A surface crowded with carboxylates, with only small nonpolar patches among them, is costly to strip of water. This was the problem posed to a nanobody by a site on a bacterial lipoyl-binding domain-containing protein. All structures and outcomes described here were computed, and no affinity was measured.

Target sequence: MSVKVKSEVVGSVWKCECETGQTVGEGDVLFIIESMKMEIPVEATHAGTVSEVLVKEGESIAEGQLLAVVDPA

Starting nanobody sequence: EVQLVESGGGLVQPGGSLRLSCAASGFLFFTKRMYWVRQAPGKGLEWVATISALGGITYYVDSVKGRFTISRDNAKKSLYLQMNSLRAEDTAVYYCARLKNFNGGGEPDLSDLEYRGQGTLVTVSS

The predicted pose of the binder on its target:
Amino acid sequence: MSVKVKSEVVGSVWKCECETGQTVGEGDVLFIIESMKMEIPVEATHAGTVSEVLVKEGESIAEGQLLAVVDPA
Amino acid sequence: EVQLVESGGGLVQPGGSLRLSCAASGFLFFTKRMYWVRQAPGKGLEWVATISALGGITYYVDSVKGRFTISRDNAKKSLYLQMNSLRAEDTAVYYCARLKNFNGGGEPDLSDLEYRGQGTLVTVSS
Repeated sequence: MSVKVKSEVVGSVWKCECETGQTVGEGDVLFIIESMKMEIPVEATHAGTVSEVLVKEGESIAEGQLLAVVDPA
Repeated sequence: EVQLVESGGGLVQPGGSLRLSCAASGFLFFTKRMYWVRQAPGKGLEWVATISALGGITYYVDSVKGRFTISRDNAKKSLYLQMNSLRAEDTAVYYCARLKNFNGGGEPDLSDLEYRGQGTLVTVSS
């Protein structure tokens, strides 16, 4: 079952630290969201392969917005 | 420009200890999973240890478990390897490294190596 990686905050994508096809592990930083002048890391919760990256650096994002999909190992 | 600079190597007797350091610059250190790898004389690169970006998760090759500890200080942009109970087979040039892909906590595919430093020599000899 695919794991959905979502933002917990409204903000913008300051850094995208993953790409489609990349193998990631629990605790890997996938995005940095800039929200209220704070830099908030979004970490992988499970090891797996990134199957989709749905946002780009600089893009404005809503609370709960899907950022990426990880297919579990 | 990404730079990784290792230090702390030297000559020690079997059973001794050394602490290796790696100074990182030119990238967002805290966003990157980091590795120690080593190369014994005349051998290929061998994975030693892995640490997650924020430092909470570590992995080790079986031959060093219980003897080596990987750690990091993200505020100082530094990676460390505490090496205890050193053995002759630990003799190698040690590199800090950044790899793209994660392999489930075991030996990584070192063809994924993005960057490494110039290394620091550890010699374990009587």

Numbering ran sequentially along each chain, without an antibody scheme. In the starting model, the binder's CDR1 covered target Trp14, Val29 and Ile32 and formed salt bridges with Glu17 and Asp28. CDR2 rested against target Glu26 and Glu43, while CDR3 met target Glu19 and the stretch from Gln22 to Gly25. Each trial was built on and compared with the best design so far, termed the parent.

After the replacements L28R, F30S, T31S and R33K in trial 1, the binder was predicted to hold the target far more loosely than the parent. These CDR1 positions had engaged target Trp14, Lys15, Glu17, Asp28, Val29 and Ile32, and the variant could not be placed reliably. Loss of nonpolar surface may have contributed, but no single replacement could be blamed.

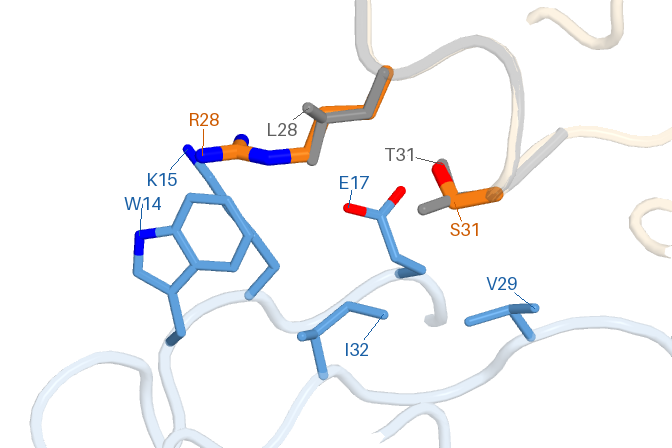
T31S and L28R laid onto the parent pose near target Trp14, Lys15, Glu17, Val29 and Ile32, with old side chains gray, new ones orange and target residues blue. In every panel, a dashed line is a polar contact in that particular model; the text follows the consensus of the predictions, so the two can differ.

In trial 2, the predicted effect of T31F on target engagement was a large reduction. Binder Thr31 had nestled among target Glu17, Val29 and Ile32, whereas the variant had no dependable binding mode. A phenyl ring was probably too bulky for that space.

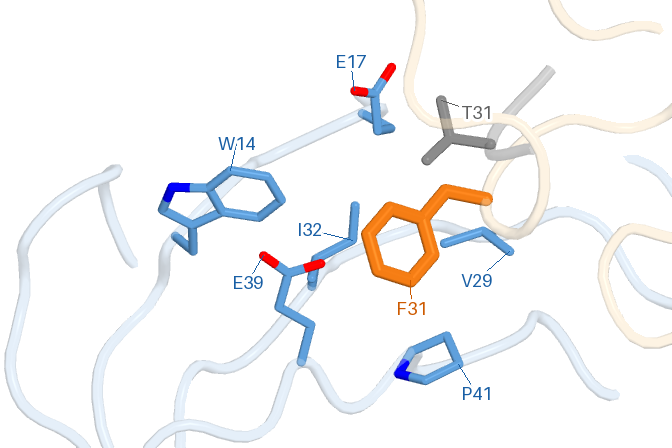
T31F with target Trp14, Glu17, Val29, Ile32, Glu39 and Pro41.

The K100N variant of trial 3 was compared with the parent, and its predicted binding was judged worse. In CDR3, Lys100 had lain against target Glu19 and Gln22, forming a salt bridge with the former. The shorter, neutral asparagine made no lasting contact. Binder Asn101 also lost its hold on target Thr23, as did binder Thr31 on target Val29.

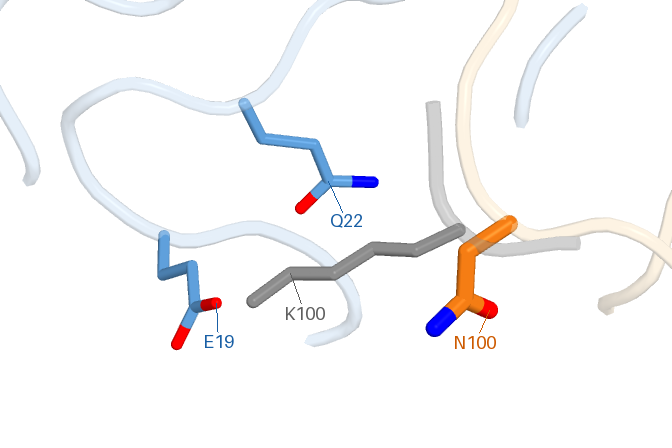
K100N with target Glu19 and Gln22.

When F30T, K32N, I57L and F102L were introduced in trial 4, the computed verdict was severe impairment. Spread over all three CDRs, the original residues had supplied packing against target Ile32, Glu26, Val24, Gly25 and Ala47, a salt bridge to Glu17 and a backbone hydrogen bond to Thr23. No credible complex emerged, and the individual effects could not be separated.

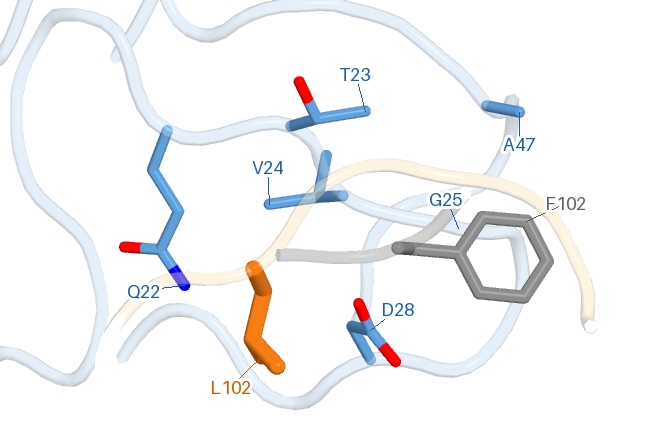
F102L laid onto the parent pose near target Thr23, Val24, Gly25 and Ala47.

After F30W in trial 5, the modelled binder held the target more tightly than the parent did. In CDR1, Phe30 had touched only target Ile32, while tryptophan kept that contact and reached Pro41. The broader indole presumably covered more of this nonpolar patch. F30W was carried forward.

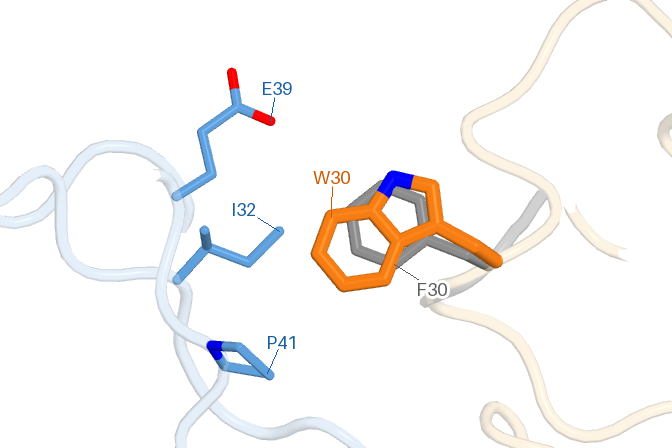
F30W with target Ile32, Glu39 and Pro41.

The effect of K100R in trial 6 was to reduce predicted engagement. Arginine lay against target Gln22 and made a backbone hydrogen bond to it, but lost the lysine's salt bridge and packing with target Glu19. Positive charge alone appeared insufficient when it was not paired with the carboxylate.

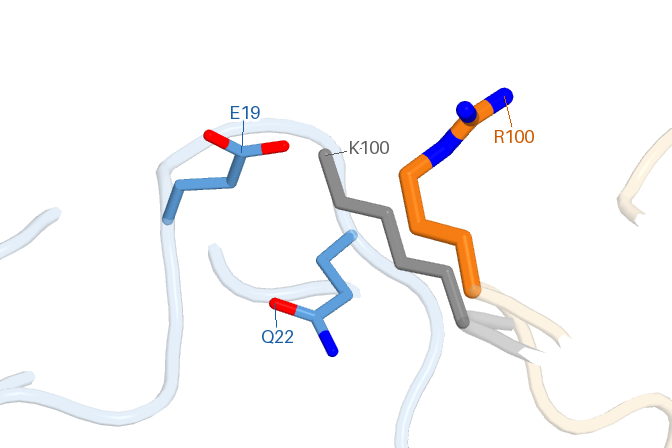
K100R with target Glu19 and Gln22.

Trial 7 set the L110V variant against the parent, and its computed binding was far worse. Neither side chain at this CDR3 position touched the target consistently. Nevertheless, binder Asn101 and Phe102 lost hydrogen bonds to the target Thr23 backbone, and binder Lys100 lost its packing against target Glu19. Leucine may have braced the loop in its binding conformation.

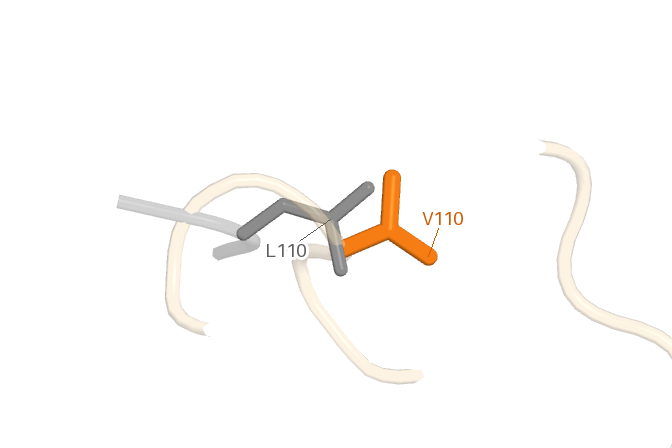
L110V, with no target residue near enough to be drawn.

With R33Y introduced in trial 8, the prediction was a large impairment of binding. Arg33 of CDR1 had formed a salt bridge with target Asp28, which a neutral phenol could not reproduce. The variant's position on the target was left uncertain.

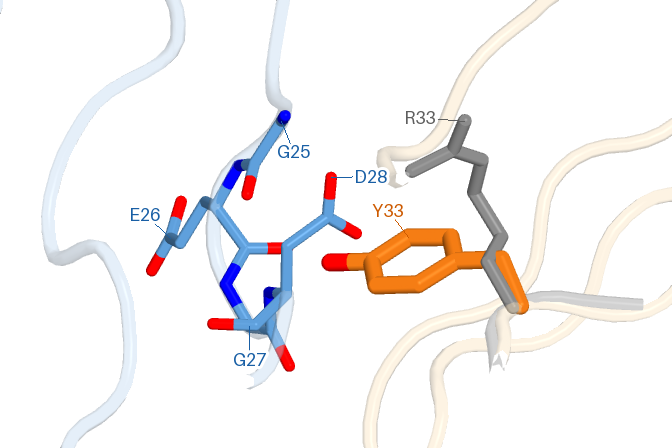
R33Y laid onto the parent pose near target Gly25, Glu26, Gly27 and Asp28.

After T31N in trial 9, the binder was expected to hold on far more loosely than the parent. No reliable arrangement replaced the fit of binder Thr31 against target Glu17, Val29 and Ile32. Together with T31F, this suggested a need for threonine's compact, branched shape, which offers a methyl group as well as a polar one.

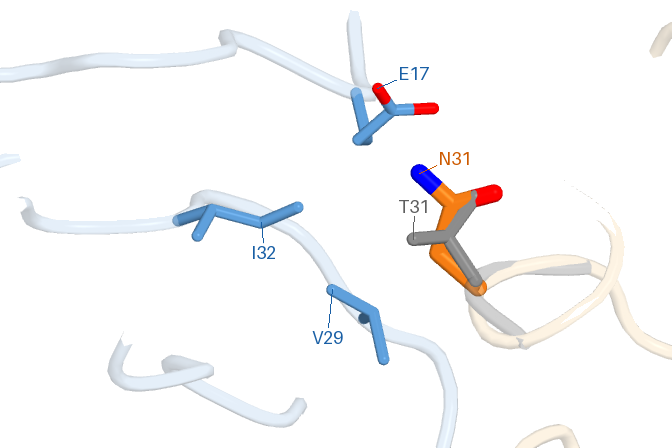
T31N laid onto the parent pose near target Glu17, Val29 and Ile32.

In trial 10, F102M reduced modelled engagement relative to the parent. Phe102 of CDR3 had paired its backbone with target Thr23 and covered Val24, Gly25 and Ala47. Methionine only grazed target Thr23, Val24 and Gly25, and binder Lys100 no longer packed against target Glu19. The flexible side chain may have seated this segment less securely.

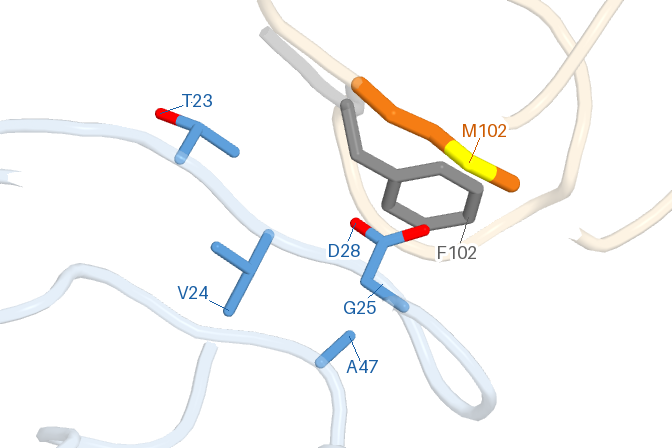
F102M with target Thr23, Val24, Gly25, Asp28 and Ala47.

The G104R variant was assessed in trial 11, and its predicted binding was better than the parent's. Neither residue at this CDR3 position made a persistent target contact, and binder Lys100 lost its packing against target Glu19 while keeping the salt bridge. The contacts therefore did not explain the gain, although long-range attraction to the acidic surface was a possibility. G104R was retained.

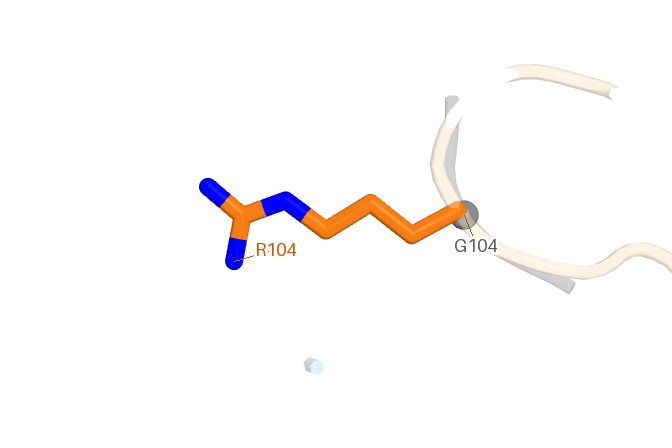
G104R, with no target residue near enough to be drawn.

When K100T was introduced in trial 12, the verdict for predicted binding was impairment. Binder Lys100 had bridged to target Glu19 and engaged Gln22 through packing and a backbone hydrogen bond. Threonine, short and uncharged, merely brushed Gln22. As with the earlier replacements here, the decline accompanied loss of the salt bridge.

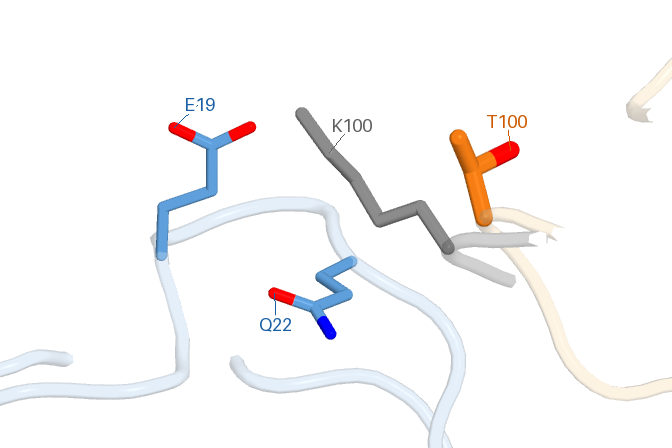
K100T with target Glu19 and Gln22.

After R33S in trial 13, the binder's computed hold was far looser than the parent's. Serine had neither the length nor the charge with which binder Arg33 had reached target Asp28, and the complex could not be modelled with confidence.

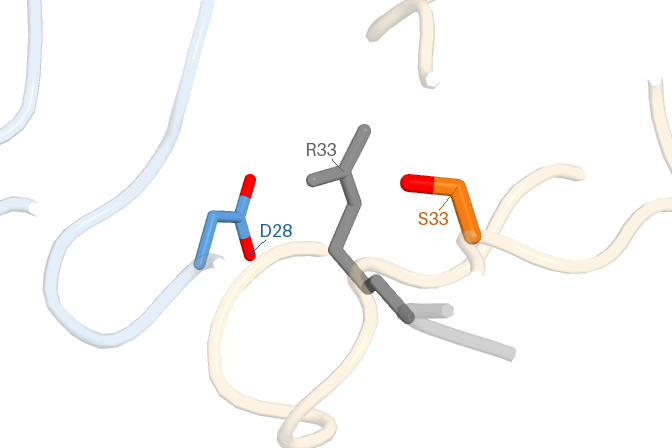
R33S with target Asp28.

The predicted effect of R33H in trial 14 was sharply reduced engagement, with no trustworthy placement of the binder. Histidine, short and mostly neutral, was a poor partner for target Asp28. Three different replacements had now given the same result, suggesting that the salt bridge from binder Arg33 anchored the interface.

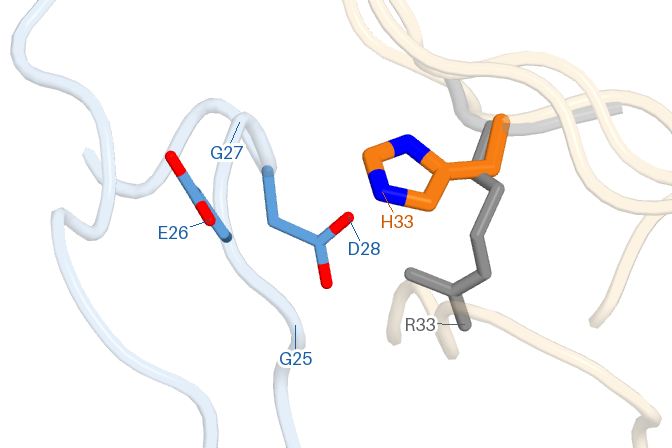
R33H laid onto the parent pose near target Gly25, Glu26, Gly27 and Asp28.

The L54I variant of trial 15 was weighed against the parent, and its modelled binding was worse. Leu54 of CDR2 had rested on target Glu43, which isoleucine scarcely reached. Since the two residues are isomers, moving the branch toward the backbone probably spoiled the fit.

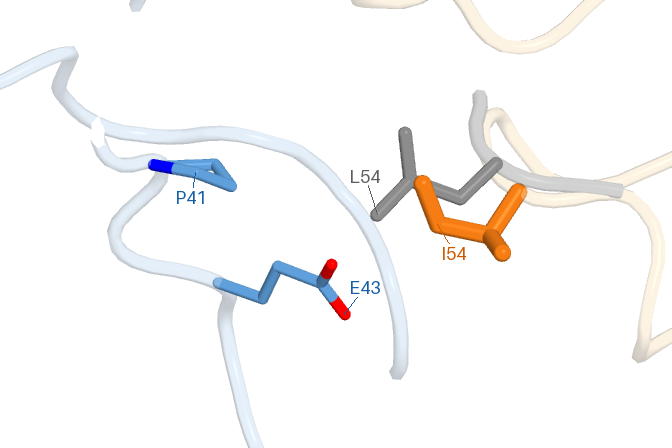
L54I with target Pro41 and Glu43.

When K100R, F102S, D112E and L113I were introduced into CDR3 in trial 16, the computed verdict was improvement, and all four were kept. Unlike in trial 6, binder Arg100 formed the salt bridge with target Glu19 and packed against it, while the backbone bond to Gln22 persisted. Binder Ser102 gave up the ring's contacts with target Gly25 and Ala47, but preserved the Thr23 backbone pairing and Val24 packing and added a hydrogen bond to Asp28. Binder positions 112 and 113 had no stable target contact before or after. New hydrogen bonds also joined binder Thr31 to target Glu17 and binder Arg33 to the target Glu26 backbone. No single replacement could be credited, and the behavior of arginine at position 100 apparently depended on the surrounding loop.

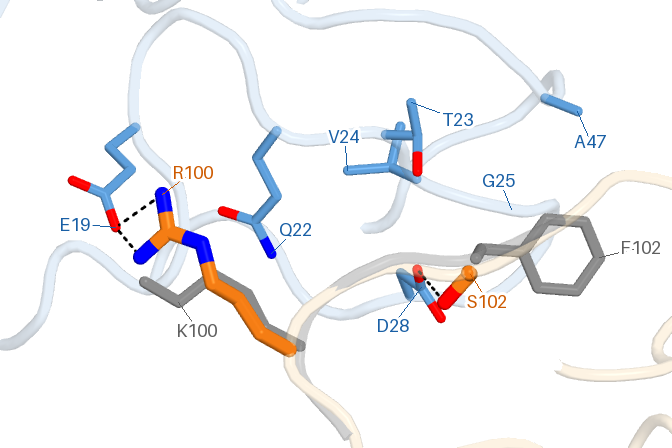
F102S and K100R with target Glu19, Gln22, Thr23, Val24 and Asp28.

The best design overall carried F30W, K100R, F102S, G104R, D112E and L113I, and was predicted to bind far better than the starting nanobody. Its interface was modelled with confidence, and binder Arg104 now lay against target Ala47.

Final nanobody sequence: EVQLVESGGGLVQPGGSLRLSCAASGFLFWTKRMYWVRQAPGKGLEWVATISALGGITYYVDSVKGRFTISRDNAKKSLYLQMNSLRAEDTAVYYCARLRNSNRGGEPDLSEIEYRGQGTLVTVSS

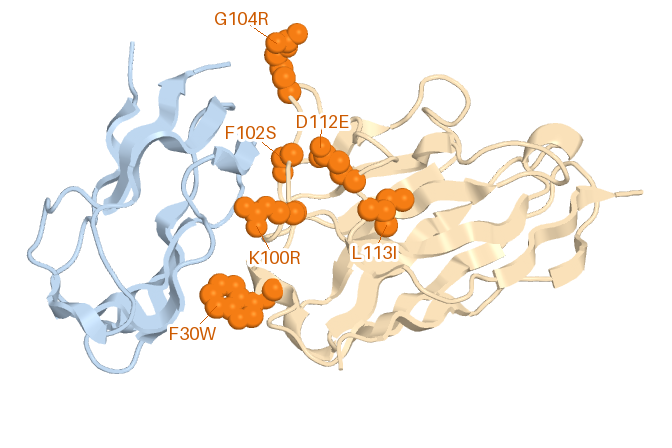
The final complex, with the target pale blue, the binder pale orange and the side chains that differ from the start as orange spheres.

The predictions favored a binder that paired the target's carboxylates with well-placed cations and fitted its nonpolar patch closely. In CDR1, this meant Arg33 against target Asp28, compact Thr31 among target Glu17, Val29 and Ile32, and broad Trp30 across target Ile32 and Pro41. Binder Leu28, Lys32 and Ile57 also made contacts but were never varied alone. In CDR3, the models favored a long cation at position 100, provided that it paired with target Glu19, a residue at 102 that preserved backbone pairing with target Thr23, and arginine at 104. They disfavored neutral residues at binder positions 33 and 100, a ring or amide at 31, and methionine at 102. Even conservative replacements by β-branched residues lowered predicted binding, both at binder Leu54, which touched the target, and at Leu110, which had no steady contact with it.